The target is large ribosomal subunit protein uL22 from Gammaproteobacteria.

Target sequence: MTQTVTAKLRNYRSSAQKIRELVCLLKGRSVEKALDNLVYCQRKGAIMLKKLLESSIANAENNLGLDIDELIVSKVVVDEGATLKRFRARAKGRGTRILKRTCHVMVELKNMEEE

Starting minibinder sequence: SDEEDEEEYIQMVVEILESFLENNGFGDNSKEILRSILEQFKEDKGPNQFQRLLERVKSADMPEKHKKMMVSVIERIIQ

Predicted structure:
């Protein structure tokens, strides 16, 4: 019997593309291996993914009674969010358009099924 | 800046905890209390912000199981 838990983060200030580059560190791996991979990655996105993974682990422990060593990352979904447009006035009339991309991230964990 | 980075971090933590509330079997009463605590957390900036969050959760009028679940996730996230 497969049991799953999820954790989501909406409106994270990063492009979806940047987070998708990190998906291979997580998807299909044991949670312990995924955490190891994220600890050695110093990008802001890896820090966020570690915290999102920790939230899902807490869900599995609290609601399903599963230990971290029983969990596999089954899905990582990254969707594009809103793109915020910022315009900063500068001296002498120069303006800079700044694009602030956002994304939505979902992590799903499942238990290992053993016979 | 450091202040913008801190605000982004706090907002990220709030968003993760909001999702945790929705996905972890809290009853409507506990969710209402915890959402109020998270709003206070966002507004109550300054030193010891996370400690005050934990204290509000521990003192809230909700089942001890729900308090323990919430303390557990907060502690995992802020380490």
């Amino acid at each position: 019997m497969t049991q799953t838990v999820t954790a989501k983060l909406r409106n994270y200030r990063s492009s979806a593309q940047k987070i998708r580059e990190l998906v291979c560190l997580l998807k299909g791996r044991s949670v312990e291996k995924a955490l190891d991979n994220l600890v050695y990655c110093q990008r802001k996105g890896a820090i966020m993914l570690k915290k999102l993974l920790e939230s899902s682990i807490a869900n599995a422990e609290n609601n399903l009674g599963l230990d971290i060593d029983e969990l596999i990352v089954s899905k990582v979904v990254v969707d594009e969010g809103a793109t915020l447009k910022r315009f900063r006035a500068r001296a002498k009339g120069r303006g800079t358009r700044i694009l602030k991309r956002t994304c939505h991230v979902m992590v799903e964990l499942k238990n290992m099924e053993e016979e | 800046s450091d202040e913008e980075d801190e605000e982004e971090y706090i907002q990220m933590v709030v968003e993760i905890l909001e999702s945790f509330l929705e996905n972890n079997g809290f009853g409507d009463n506990s969710k209402e209390i915890l959402r109020s605590i998270l709003e206070q957390f966002k507004e109550d900036k300054g030193p010891n912000q996370f400690q005050r969050l934990l204290e509000r959760v521990k003192s809230a009028d909700m089942p001890e199981k729900h308090k323990k679940m919430m303390v557990s996730v907060i502690e995992r996230i802020i380490q």

Every structure and binding effect described here is a computational prediction, not a measurement.

As a result of the binder substitutions V13I and S72H, predicted affinity rises. On helix 4, S72 has no steady partner, whereas histidine reaches target A58 and E61 and hydrogen-bonds to the glutamate. The backbone of binder M69 also gains a hydrogen bond to target N62. Position 13, on helix 1, makes no lasting contact before or after, so histidine is the likelier contributor, though its effect is not isolated. This variant becomes the reference, the design on which further substitutions are made and judged.

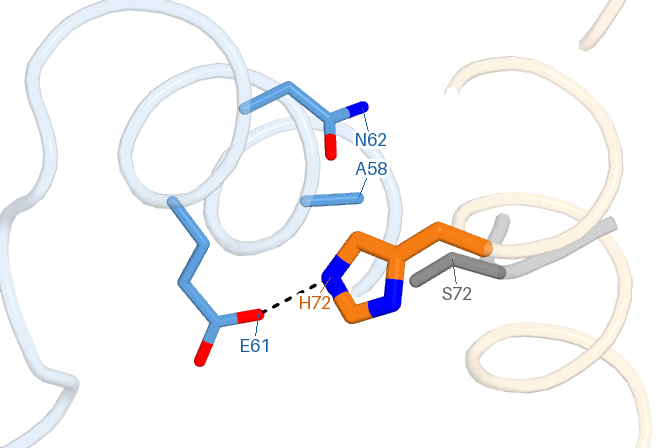
S72H beside target A58, E61 and N62, with the old side chain gray, the new one orange and target residues blue. Only one of the repeated predictions is pictured each time, with dashes for its possible hydrogen bonds; only those that persist from model to model count as bonds in the text.

The E8D, R76F, I77M variant is predicted to perform worse than the reference and is set aside. On helix 4, R76 lies against target E54, I57 and A58 and forms salt bridges with E54 and E61. Phenylalanine keeps only part of that packing and cannot bond to either carboxylate. On helix 1, the shorter D8 gives up a salt bridge to target R13. M77 preserves the contacts with target K51, so the lost polar interactions are a plausible cause.

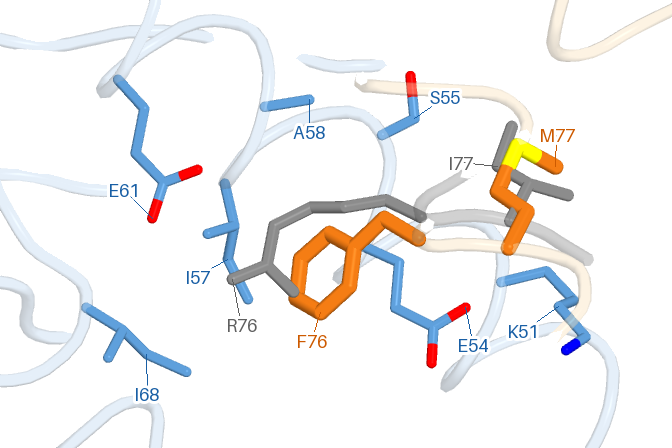
R76F and I77M near target K51, E54, I57, A58 and E61.

Together, S19N and R76W are expected to leave the binder holding the target far less tightly. In the reference, S19 on helix 1 hydrogen-bonds to the backbone of target K8, while R76 pairs with the target glutamates. The variant alters both helices at once and cannot be placed reliably, so neither substitution can be singled out.

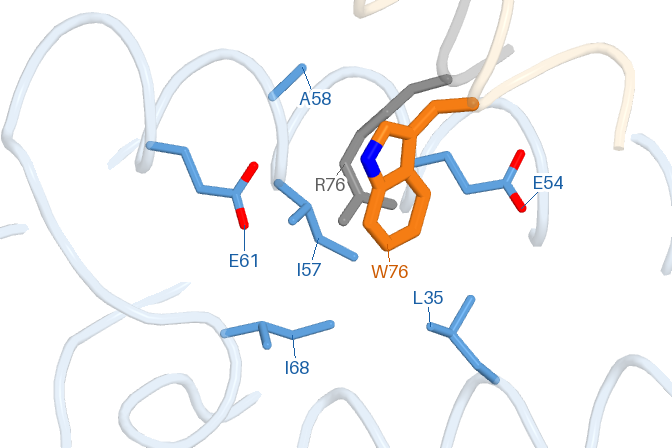
R76W with target E54, I57, A58 and E61.

In the E8A, S19P variant, predicted recognition of the target is far poorer, and no dependable complex emerges. Alanine cannot form the salt bridge to target R13. Proline lacks the hydroxyl that serine offers the backbone of target K8, and it may also distort helix 1.

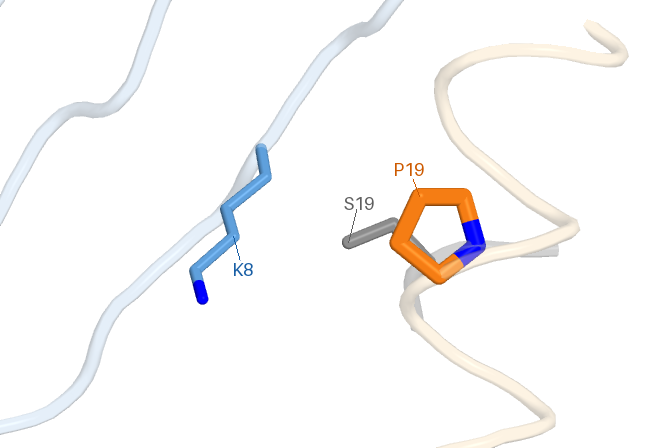
S19P beside target K8, with the variant laid onto the reference pose.

As a result of M69T, H72L and I77Q, much of the predicted affinity is lost. All lie on helix 4, where the reference residues meet target N62, E61 and K51, respectively. The new arrangement is uncertain, but leucine cannot reproduce histidine's hydrogen bond, and glutamine may be too polar for the hydrocarbon stem of target K51.

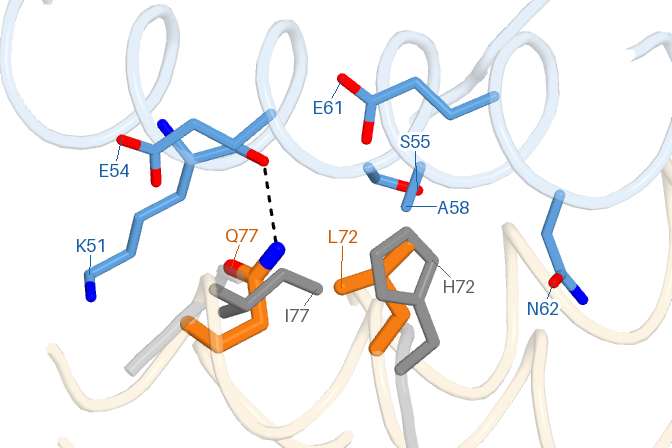
I77Q and H72L among target K51, S55, A58, E61 and N62.

The H72K, R76K variant is computed to bind less well than the reference. Both lysines form salt bridges with target E61, but the packing of the old side chains against target E54, I57 and A58 disappears, as does the bridge to E54. Positive charge alone seems insufficient here, perhaps because flat imidazole and guanidinium groups cover this helical surface better than a slender lysine.

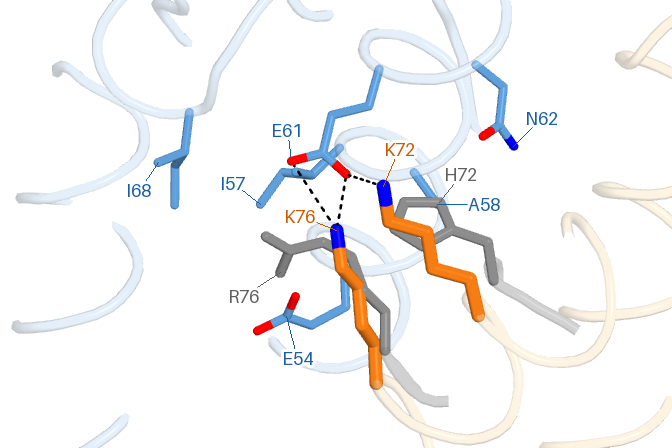
R76K and H72K facing target E54, I57, A58, E61 and N62.

With M12F and I16V, the binder is predicted to grip the target far less tightly. These helix 1 positions share a largely nonpolar patch: M12 rests on target L9, Y12 and M48, and I16 on target L9, K51 and L52. A rigid ring might crowd the patch and valine might underfill it, but the variant yields no trustworthy structure to confirm either idea.

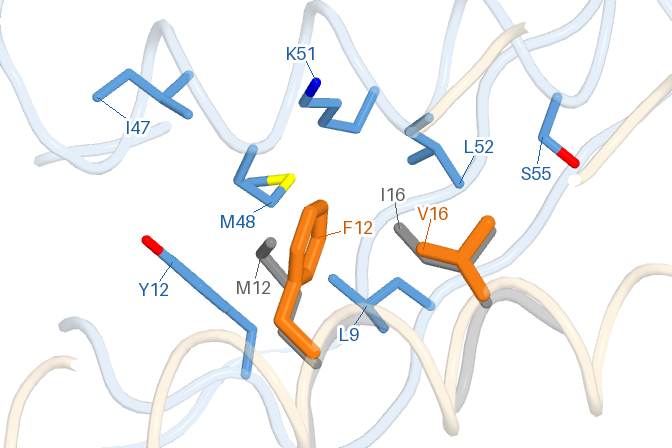
M12F and I16V with target L9, Y12, M48, K51 and L52.

In the E8R, M12I variant, modelled recognition is much poorer. The binder adopts a different pose, with R8 against target C24 and I12 against target L25. Reversing the charge beside target R13, and replacing flexible methionine with a branched side chain, could each disfavor the original site.

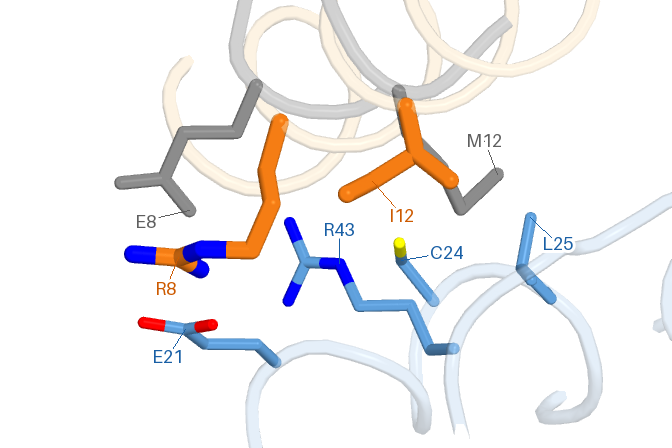
M12I and E8R near target E21, C24, L25 and R43, with the reference binder laid onto the variant's pose.

As a result of E15K and V73Q, predicted affinity is greatly reduced. In the reference, E15 on helix 1 leans on target L9, and V73 on helix 4 fits against the small target residues S55 and A58. A longer, polar glutamine may not suit that close fit, and lysine may be repelled by nearby target K8. The variant has no reliable placement, so both explanations remain tentative.

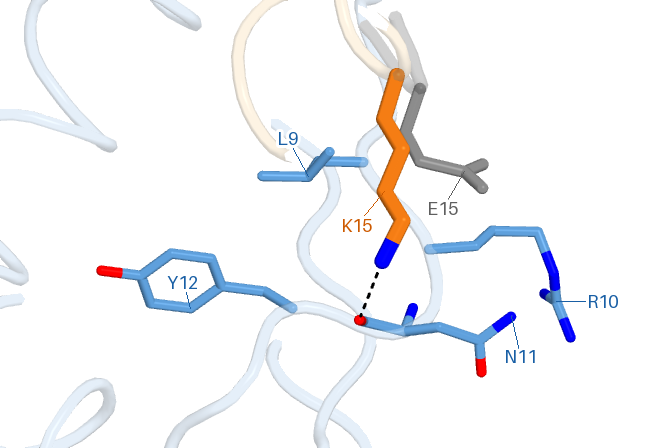
E15K beside target L9, R10, N11 and Y12.

The E8Y, N23L, R76Y variant is predicted to perform far worse than the reference, and the binder shifts on the target. Y8 trades the salt bridge with target R13 for a hydrogen bond and packing, while L23 only grazes target T6 and A7. Y76 still covers target E54, I57 and A58 but bonds to neither glutamate. As with phenylalanine, a ring that leaves target E61 unengaged appears a poor exchange for arginine.

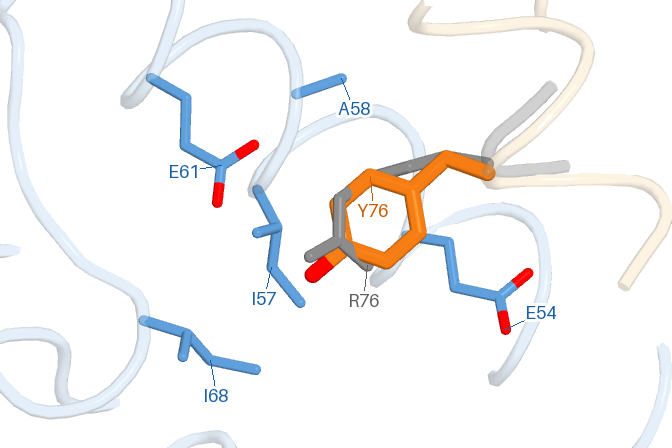
R76Y over target E54, I57, A58 and E61.

Together, E15G, N23Q and I77L are expected to tighten binding, and this variant becomes the reference. On helix 1, N23 merely brushes target N59, but the longer glutamine hydrogen-bonds to T6 and leans on K8 in the target strand. L77 retains isoleucine's packing and backbone hydrogen bond with target K51. G15 surrenders most of the contact with target L9, and binder E8 gains a salt bridge to target K44. The new hold on the strand may explain the gain, although the three effects cannot be separated.

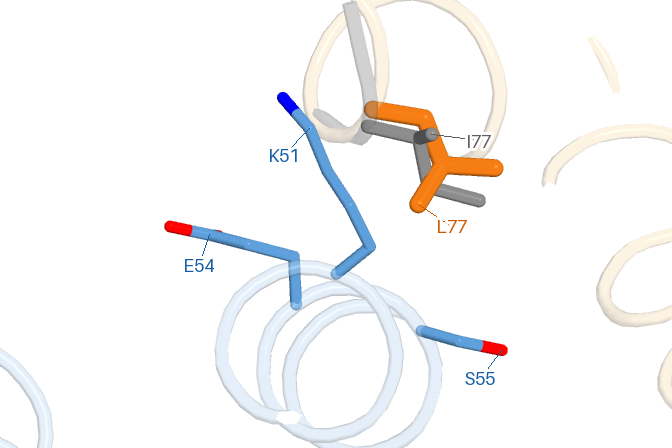
I77L beside target K51, E54 and S55.

In the M12Q, F20M, Q79H variant, computed recognition is far poorer, and the complex is left ill defined. Glutamine puts a polar amide where M12 meets target Y12, M48 and K51, and F20M removes the ring resting on target N59. Binder Q79 bonds to target K51 through its backbone, which makes the helix 1 changes the stronger suspects.

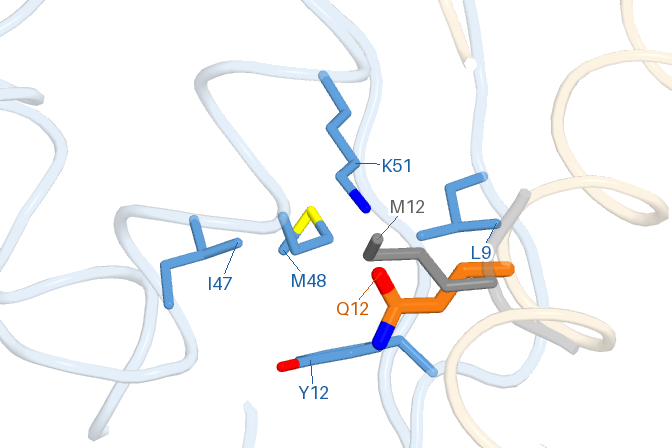
M12Q among target L9, Y12, I47, M48 and K51.

As a result of Y9A and L77A, predicted affinity falls sharply. Y9 on helix 1 and L77 on helix 4 both press against target K51. A9 has no lasting partner, and A77 keeps only the backbone hydrogen bond. That bond apparently cannot compensate for losing the bulky side chains around the lysine.

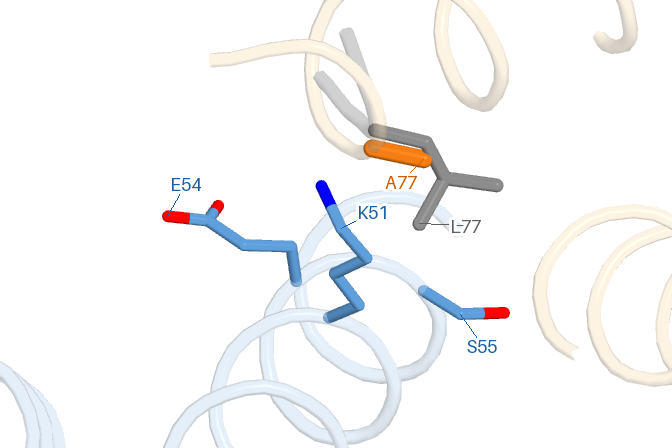
L77A next to target K51, E54 and S55.

The R76W, Q79R variant is predicted to outperform the reference, and it takes over that role. Tryptophan forfeits arginine's salt bridges but spreads across target E54, I57, A58 and E61 and hydrogen-bonds to E61. Its indole offers both a broad face and an NH donor, which may set it apart from the other replacements tried here. R79 simply keeps the backbone bond to target K51, though its charge could also matter. R76W fares very badly alongside S19N on an earlier reference, so its effect may depend on the surrounding sequence.

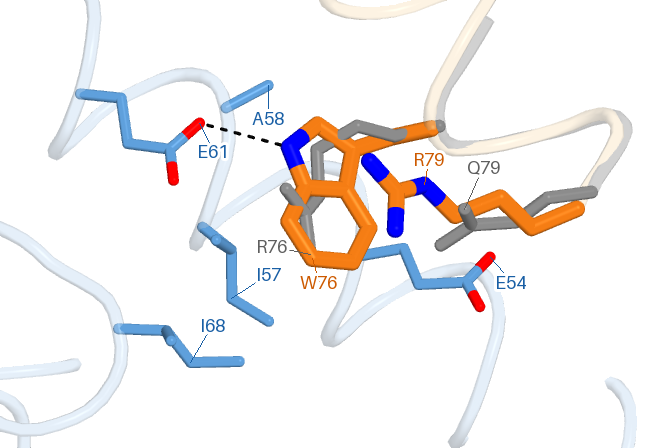
The R76W, Q79R variant at target E54, I57, A58 and E61.

Together, S19N and Q23V are expected to leave binding about as tight, and the reference is retained. Asparagine preserves the hydrogen bond to the backbone of target K8 and adds packing against target A7. Valine loses the bond to target T6, and binder N24 loses its bond to target N59, while binder F20 gains contact with target A58. These changes may offset one another. N19 and W76 coexist here, and the contacts do not explain their earlier poor showing.

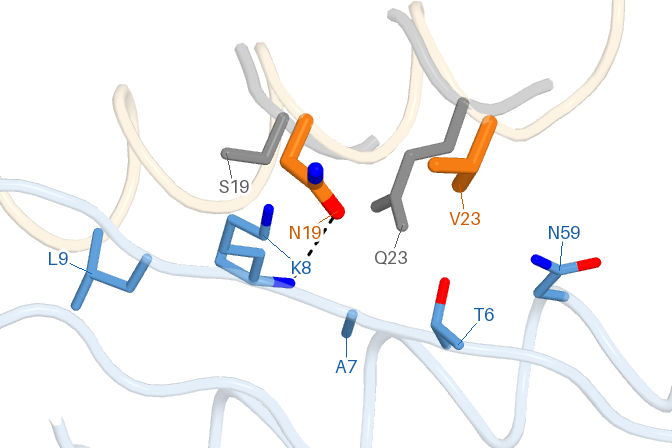
S19N and Q23V along target T6, A7, K8, L9 and N59.

In the E8M, N29H variant, predicted recognition is essentially unchanged, and neither substitution is carried forward. Methionine loses the salt bridge to target K44 and only skims target R13, while position 29, on helix 2, has no steady partner in either form. The salt bridge from position 8 thus appears dispensable in this reference.

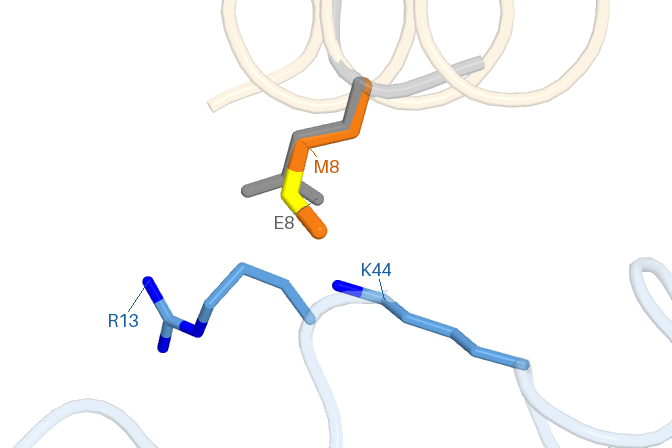
E8M with target R13 and K44.

As a result of N24S and H72Q, predicted affinity declines. Binder N24, in the loop after helix 1, hydrogen-bonds to target N59 and N63, which the shorter serine scarcely reaches. Q72 maintains none of histidine's contacts with target A58, E61 and N62. Binder E4 and E8 form new salt bridges to target K100 and R13, but these apparently do not make up for the losses, which extend to binder D5, Y9 and M69.

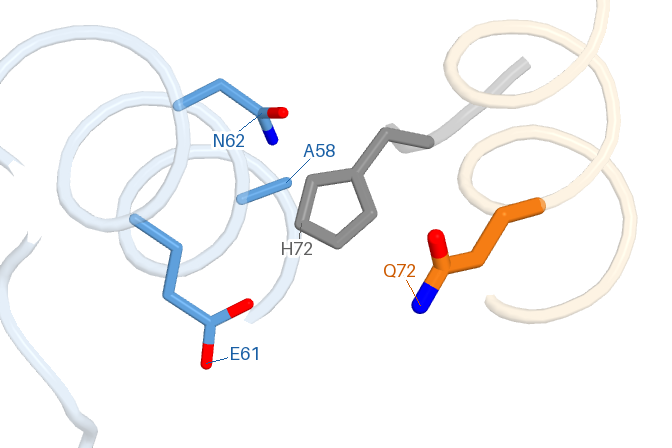
H72Q beside target A58, E61 and N62.

The I13V, I16Y, S19L variant is computed to perform far worse than the reference. The binder takes up another pose, with Y16 against target L84 and hydrogen-bonded to the backbone of target N11. Tyrosine may be too large for isoleucine's place among target L9, K51 and L52. The packing of binder I13 on target K51 and the bond from binder S19 to target K8 are also gone.

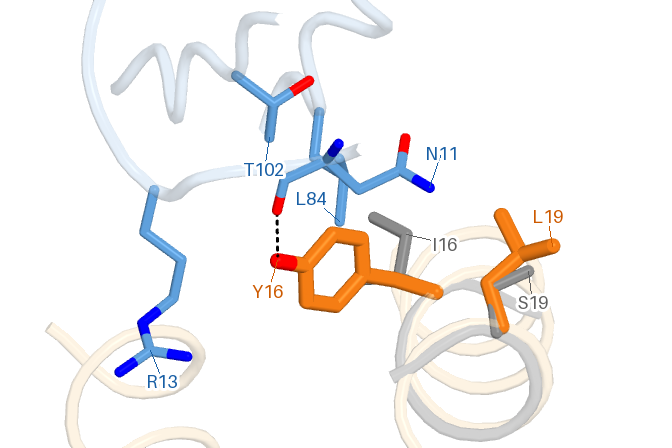
I16Y and S19L near target N11, R13, L84 and T102, with the reference binder laid onto the variant's pose.

The best design overall is the reference established by R76W and Q79R, which also carries V13I, E15G, N23Q, S72H and I77L. It is predicted to bind far better than the starting minibinder, and its interface is modelled with confidence.

Final minibinder sequence: SDEEDEEEYIQMIVGILESFLEQNGFGDNSKEILRSILEQFKEDKGPNQFQRLLERVKSADMPEKHKKMMVHVIEWLIR

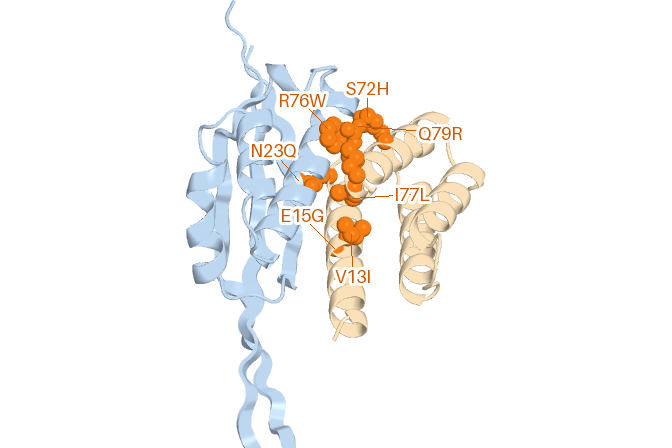
The whole final complex, with the target pale blue, the binder pale orange and the side chains that differ from the start as orange spheres.

The predictions favor a binder that lays helices 1 and 4 against the target helix running from K44 to N63 and the neighboring strand. Nonpolar side chains form the center of the interface: binder M12 and I16 cover target L9, Y12, M48 and L52, while binder Y9, I13 and L77 surround target K51. Binder V73 fits against target S55 and A58, and binder F20 rests on target N59. At binder positions 72 and 76, the preference is for flat side chains that both pack and donate a hydrogen bond to target E61, as histidine and tryptophan do. At the edge, binder S19, Q23 and N24 supply polar groups that reach target K8, T6, N59 and N63.

Because the substitutions come in groups, the cautions are inferences. The predictions disfavor variants that change the size, shape or polarity of binder positions 12 and 16, trim positions 9 and 77 to alanine, or put glutamine at 73 or 77 or proline at 19. They also disfavor side chains at 72 and 76 that offer charge without packing, or packing without a bond to target E61.